# Shaping a nanobody against a DUF6894 protein

A lone phenylalanine is the only aromatic residue in the site we are looking at. Around it, strands and a helix present a mix of aliphatic and charged side chains. Our target is a DUF6894 domain-containing protein from Methylobacteriaceae.

Here is the target: MARYFFDIHDGADLRDEVGREIGDPLALRREALRVMTALMAAEAEDSQDSTLVLTVRNETGDGVMTIRLVCQIDDR

And here is our starting binder, a nanobody: EVQLVESGGGLVQPGRSLTLSCAASGFTFDPDLVGWYRQAPGKQRELVAAIVLEPILYADSVKGRFTISRDNAKNSIYLQMNSLRPEDTALYYCAANEEGDLPMYWGQGTQVTVSS

This is the structural model for those sequences.
């Protein structure tokens, strides 16, 4: 078990000050993806192009994963 | 239908504290995201604090001053705002996204004004 922090940039910087204990790399990836998709779904209501970036930090402040999720709308 | 009703806003002096409350009602309330957003005049709405699944996120501008919490037994979400600054002046919205629902649910907002 190690503690990880999920920081998000959605146009502004959002920091995870508490962190969470996560037991293995596969669980870390799944949790990071679930958080990103939940936030993208929540913010998609604005009907605008968007880019979300999640950075996973460990306890020493090192970034160990970055996920970029892009929504780009092309009306025809 | 889920409804969100904010309360607790008001006019306060800099350095003071306020607690915002958001009461949820509806058939089912099991959100993937609960959060507080704010919008100052002439600015875009910004996320201030959110619980997204399990992680708790805060904007850098409120770091160390604001705390989000929820009480599932009361279907309520709270924002404790300490050390308020004039820059925190905004209309504050409670928001939630229910599992399986596409649209966010929004309250009508509660005004917070920080001024001498």
């Amino acid at each position: 078990m190690a503690r990880y922090f999920f920081d998000i940039h959605d146009g502004a910087d959002l920091r995870d000050e508490v962190g969470r204990e996560i037991g293995d790399p596969l669980a870390l990836r799944r949790e990071a993806l679930r958080v990103m998709t939940a936030l993208m779904a929540a913010e998609a209501e604005d009907s605008q192009d968007s880019t979300l970036v999640l950075t996973v930090r460990n306890e020493t402040g090192d970034g160990v994963m970055t996920i970029r999720l892009v929504c780009q709308i092309d009306d025809r | 239908e889920v409804q969100l009703v904010e309360s607790g806003g008001g006019l306060v002096q800099p350095g003071r504290s306020l607690t915002l409350s958001c009461a949820a009602s509806g058939f089912t309330f099991d959100p993937d995201l609960v959060g507080w957003y704010r919008q100052a005049p002439g600015k875009q709405r910004e996320l201030v604090a959110a619980i997204v699944l399990e992680p708790i996120l805060y904007a850098d501008s409120v770091k160390g001053r604001f705390t989000i919490s929820r009480d599932n037994a009361k279907n309520s979400i709270y924002l404790q705002m300490n050390s308020l600054r004039p820059e925190d002046t905004a209309l504050y919205y409670c928001a939630a996204n229910e599992e399986g629902d596409l649209p966010m649910y929004w309250g009508q907002g509660t005004q917070v004004t920080v001024s001498s």

Numbering runs sequentially along each chain, with no antibody scheme. Every complex here is a computed model, and every binding outcome is a prediction rather than a measurement.

At the start, the binder's CDR2 lies along a target strand and reaches that phenylalanine, F6, while CDR1 and CDR3 meet the helix. Each design is compared with the best so far, which we call the parent sequence.

## L57→N and M104→F

In CDR2, L57 rests against target I8 and D16. In CDR3, M104 touches target A42 and makes a backbone hydrogen bond to E45. With both replaced, we expect a far weaker binder. No reliable pose emerges. Losing a hydrophobic contact or adding bulk could each be responsible.

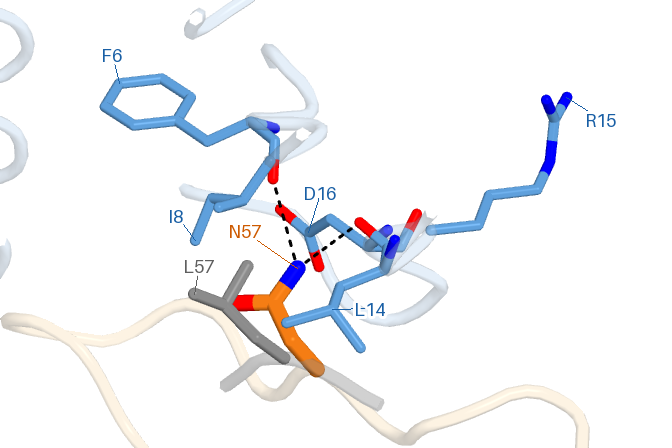
L57→N, with the old side chain in gray, the new in orange, and target F6, I8, L14, R15 and D16 in blue. Throughout, dashed lines are the polar contacts of just the one model drawn; the text counts only contacts that most of the models share.

## P55→E and I56→V

The binder's P55, in CDR2, meets target F6, R20 and V35, while its neighbor I56 only grazes target residues 15 to 17. This pair is predicted to be neutral. E55 trades V35 for the like-charged D16, and V56 gains a backbone hydrogen bond with target E17 and contact with V18. Gains and losses may cancel.

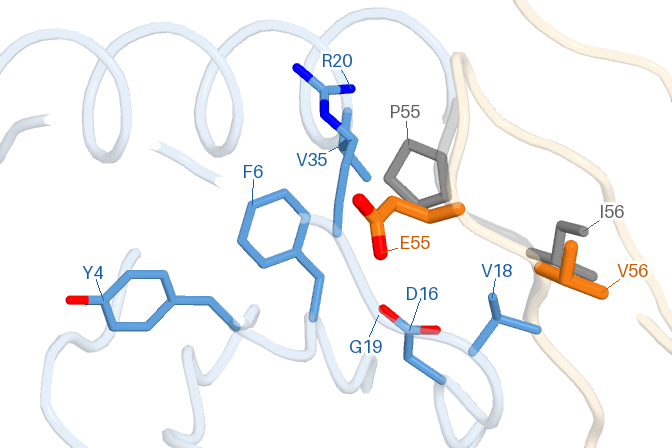
P55→E and I56→V beside target F6, D16, V18, R20 and V35.

## P55→K

Now lysine takes the proline's place against target F6, R20 and V35. The design comes out behind in the prediction. K55 forms a salt bridge with target E31 but sits near R20, and binder L57 loses target I8. Repulsion and disturbed packing may outweigh the new bridge.

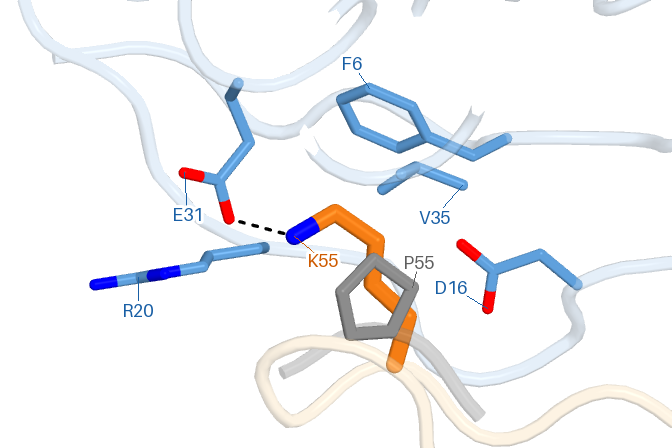
P55→K among target F6, D16, R20, E31 and V35.

## L57→I

Next we swap the leucine touching target I8 and D16 for its isomer. The replacement is predicted to be deleterious. There is no dependable pose to inspect, but since both residues are hydrophobic, shape probably matters here.

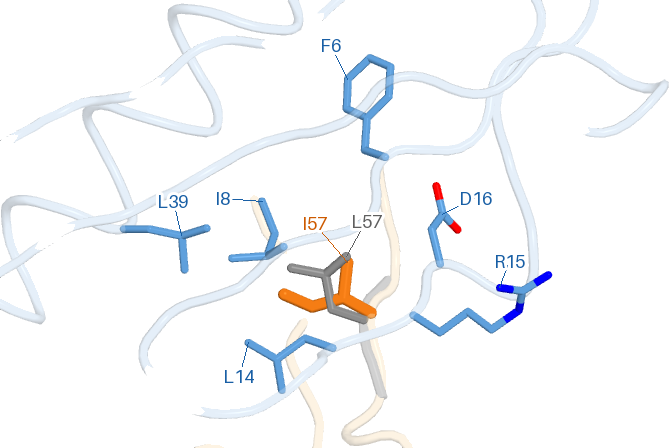
L57→I near target F6, I8, L14 and D16.

## P55→D

What about aspartate for the proline that meets target F6, R20 and V35? It comes out level in the prediction. D55 makes a salt bridge with R20, but leaves V35 and approaches the target's acidic D16, plausibly an even trade.

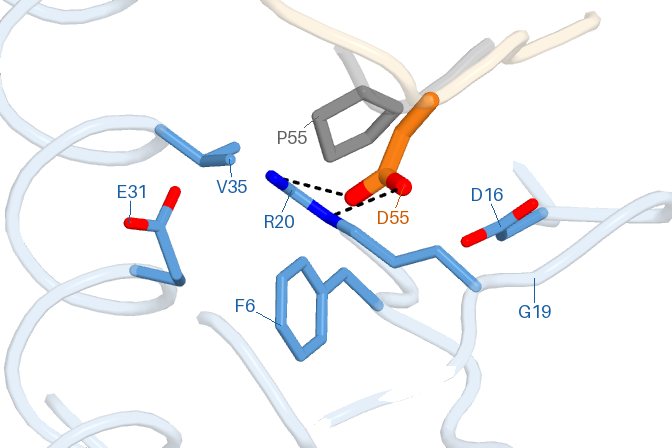
P55→D with target F6, D16, R20 and V35.

## P55→T

Threonine, small and uncharged, now replaces that same proline beside target F6, R20 and V35. This design is expected to be a stronger binder, and it becomes the parent sequence. T55 contacts only target D16, so added packing is no explanation. Perhaps threonine relaxes the backbone without bringing a charge between the target's D16 and R20.

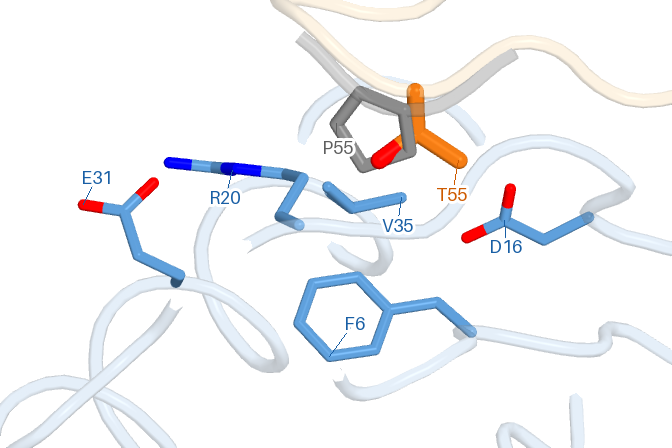
P55→T amid target F6, D16, R20, E31 and V35.

## Y58→R

Y58 in CDR2 pairs its backbone with target R15 and leans on E17. Arginine here is predicted to be beneficial, and we carry it forward with T55. The backbone hydrogen bond persists, and no new salt bridge appears. A positive charge may suit this largely acidic stretch of the target, though the contacts do not establish that.

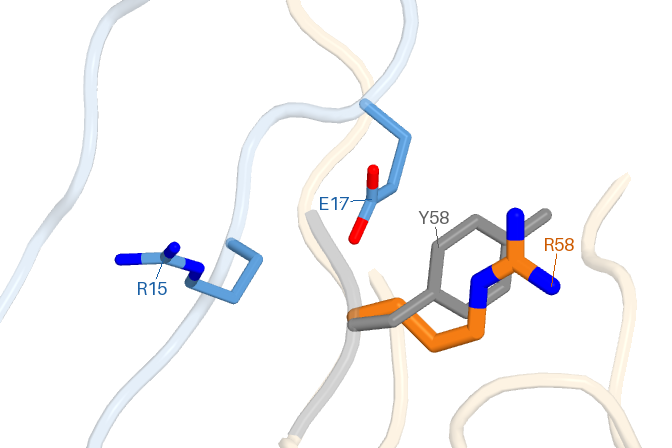
Y58→R alongside target R15 and E17.

## L53→V and M104→G

Here we trim two side chains: L53 in CDR2, which touches target R34 and V35, and M104, which touches target A42. The prediction is neutral. V53 keeps only R34, and G104 merely brushes the helix. New hydrogen bonds, from binder N97 to the target's A38 backbone and from binder W106 to target E45, may compensate.

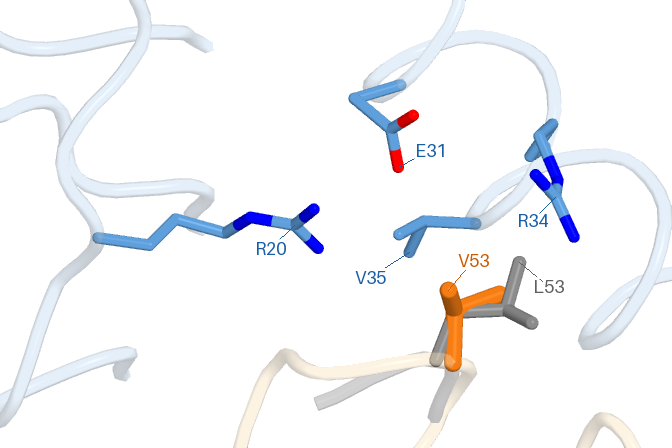
L53→V facing target R20, E31, R34 and V35.

## L33→I and R58→D

L33 in CDR1 sits against target L39 and A42, and R58 holds the backbone of target R15. With these replacements we expect a weaker binder. I33 shifts from A42 to A38, while D58 keeps the backbone bond. An acid near target E17 may be unwelcome, but either replacement could carry the cost.

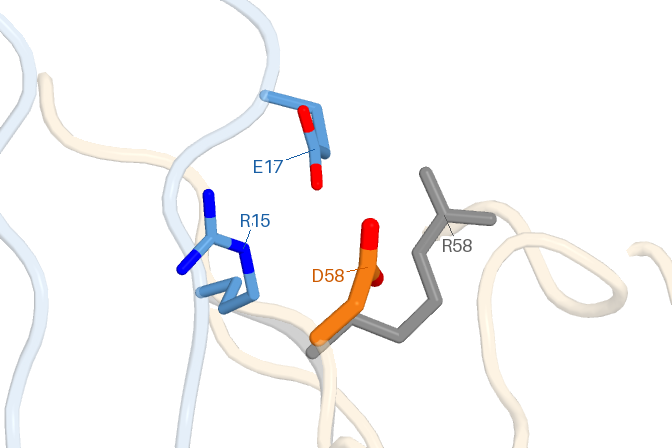
R58→D next to target R15 and E17.

## T55→Q and D101→L

T55 touches target D16, whereas D101 in CDR3 has no lasting partner on the target. The design comes out far behind in the prediction. Without a trustworthy pose, we have no contacts to explain the loss or to assign it to one replacement.

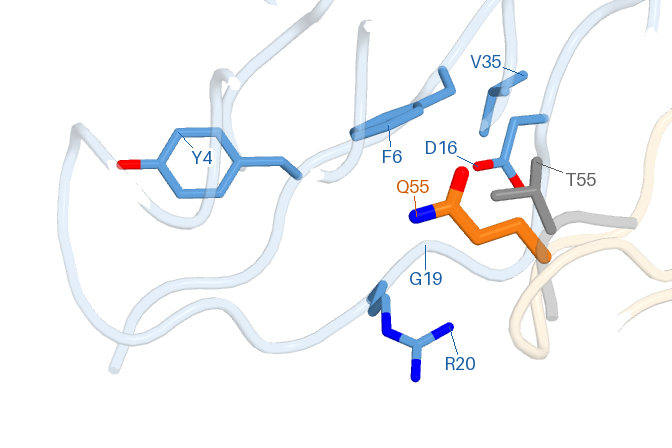
T55→Q near target F6, D16, R20 and V35.

## N97→V

N97 in CDR3 only skims target A38. Valine here is predicted to be deleterious. It does gain a hydrophobic contact with target A42, so the contacts leave this result unexplained.

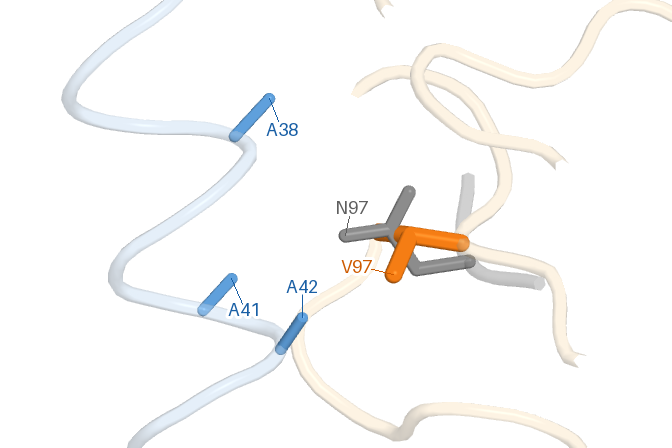
N97→V opposite target A38, A41 and A42.

## L57→F and E99→R

We enlarge L57, against target I8 and D16, and reverse the charge of E99, a CDR3 residue with no regular target contact. This is expected to be a much weaker binder. F57 reaches target F6, I8, L14 and V35, while R99 lands near target R34. Crowding by the ring or repulsion between the arginines could be the cause.

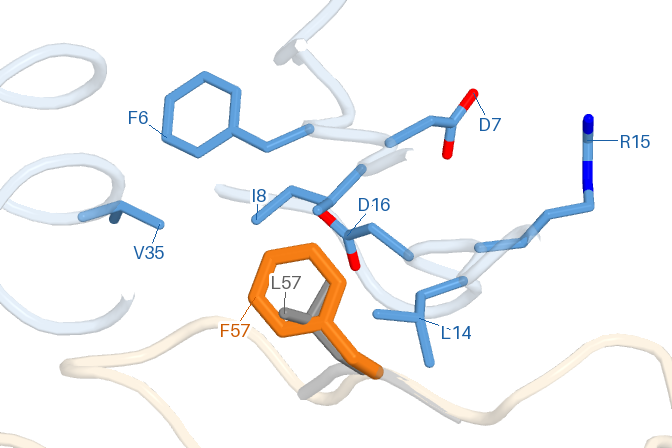
L57→F among target F6, I8, L14, D16 and V35.

## L53→F and L57→V

Now L53, on target R34 and V35, grows, while L57, on target I8 and D16, shrinks. The design ties with the parent sequence in the prediction. F53 keeps the same partners, and V57 lies along target L14, R15 and D16. Leucine at 57 is therefore replaceable, at least in this combination.

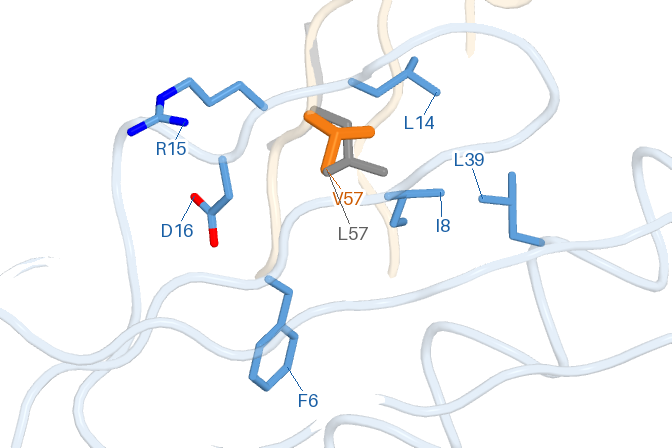
L57→V with target I8, L14, R15 and D16.

## L33→I and E54→R

L33 contacts target L39 and A42, and E54 in CDR2 forms a salt bridge with target R20. Together, the replacements are predicted to be deleterious. I33 loses A42, and R54 faces R20 with a like charge. The broken bridge is a likely cost, although both designs containing I33 fall behind.

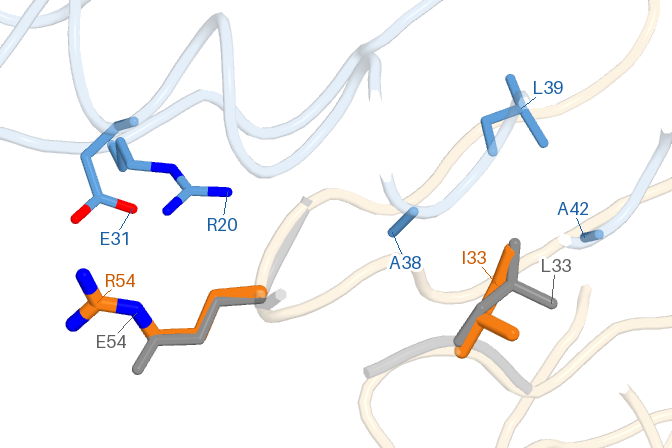
L33→I and E54→R with target R20, E31, A38, L39 and A42.

## I56→K

The binder's I56 makes only glancing contact with target residues 15 to 18. With lysine there, the design comes out behind in the prediction. K56 is just as loosely engaged, so the contacts offer no clear reason. Isoleucine may help support CDR2 itself.

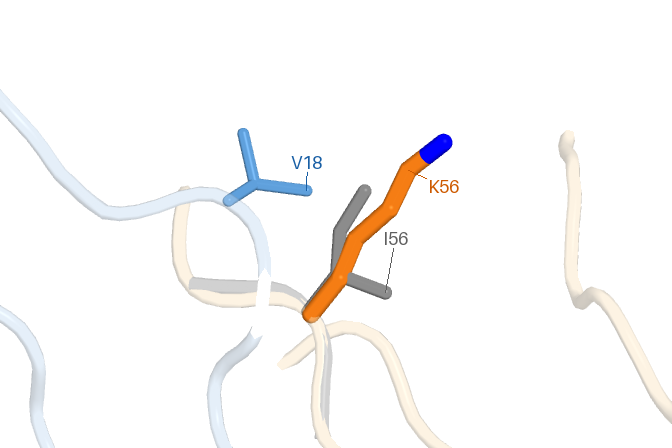
I56→K beside target V18.

## L53→R

Here we put a charge where L53 meets target R34 and V35. The replacement is predicted to be neutral. R53 gains a salt bridge with target E31, but loses V35 and lies against the positive R34, which probably offsets the gain.

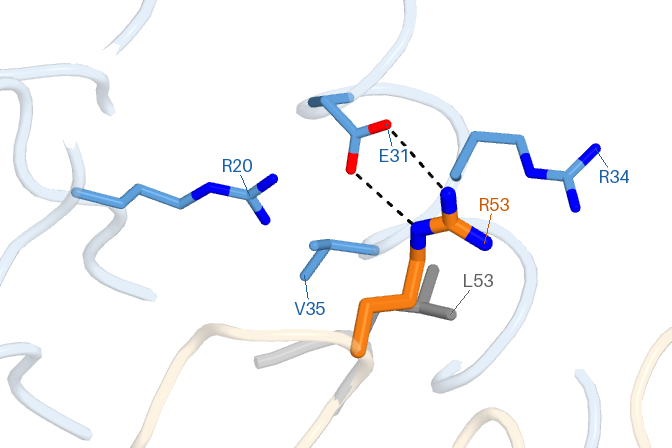
L53→R near target R20, E31, R34 and V35.

## A59→W

A59 in CDR2 lightly brushes target D13 and L14. With tryptophan, we expect a far weaker binder. W59 contacts target A12 and L14, while binder E54 loses its packing against target R20. The large ring may nudge CDR2 out of position.

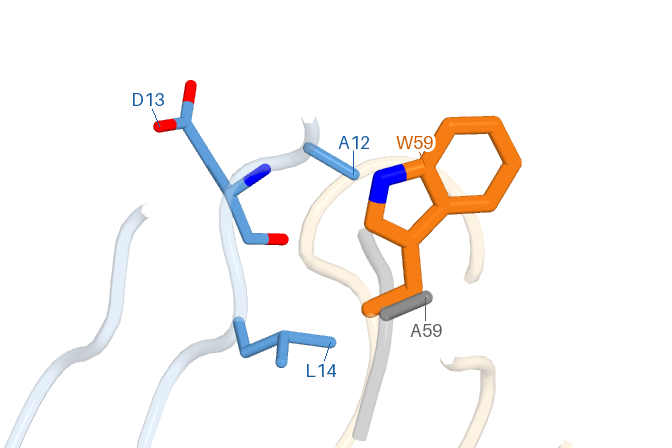
A59→W against target A12, D13 and L14.

## N97→V and M104→G

We now combine two familiar CDR3 replacements, at N97, which skims target A38, and M104, which rests on target A42. The design comes out ahead in the prediction, and we keep both. V97 contacts target A41 and A42, G104 makes a backbone hydrogen bond with A41, and binder P103 reaches target E45. Valine alone falls behind, so removing the methionine side chain may be what lets this loop settle against the helix.

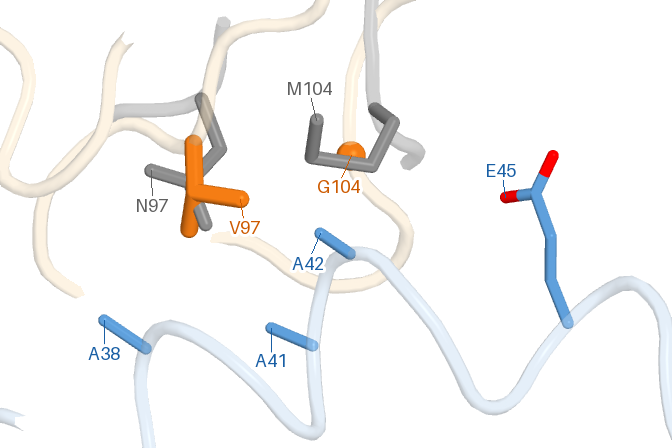
N97→V and M104→G along target A38, A41, A42 and E45.

## P55→T, Y58→R, N97→V and M104→G together

The best design overall carries these four replacements and is expected to be a far stronger binder than the start, with a confidently modelled interface.

Here is its sequence: EVQLVESGGGLVQPGRSLTLSCAASGFTFDPDLVGWYRQAPGKQRELVAAIVLETILRADSVKGRFTISRDNAKNSIYLQMNSLRPEDTALYYCAAVEEGDLPGYWGQGTQVTVSS

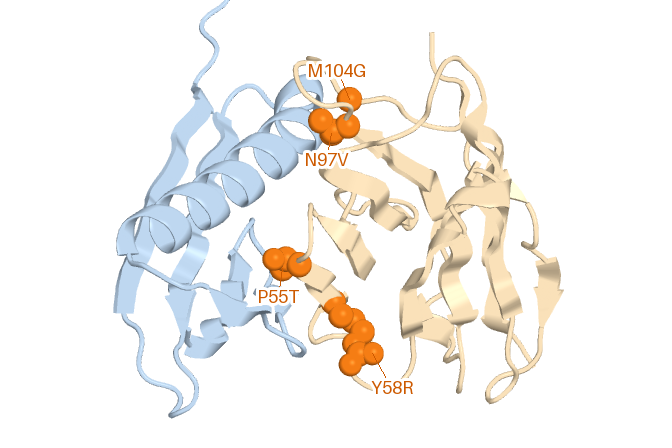
The whole final complex, with the target in pale blue, the binder in pale orange, and side chains that differ from the start as orange spheres.

So what does this target want? Along its strands, the predictions favor backbone pairing from binder positions 58 and 60 to target R15 and D13. They favor arginine at 58, a small, uncharged threonine at 55, leucine at 57 against target I8, and keeping the glutamate at 54 opposite target R20.

Along the helix, they favor aliphatic side chains at binder 33 and 52, facing the target surface from V35 to A42, and valine at 97 together with glycine at 104. Position 53 is tolerant. In the framework, Y37, R45 and L47 meet target E43, D46 and L14 respectively, though no design tests them.

The predictions argue against lysine at binder 55 or 56, isoleucine at 57, a bulky ring at 59, and valine at 97 while M104 remains. Less directly, they also discourage arginine at 54 or 99, near the target's own arginines. Above all, they caution us that an extra contact need not help, and that a replacement that loses alone can gain with a suitable partner.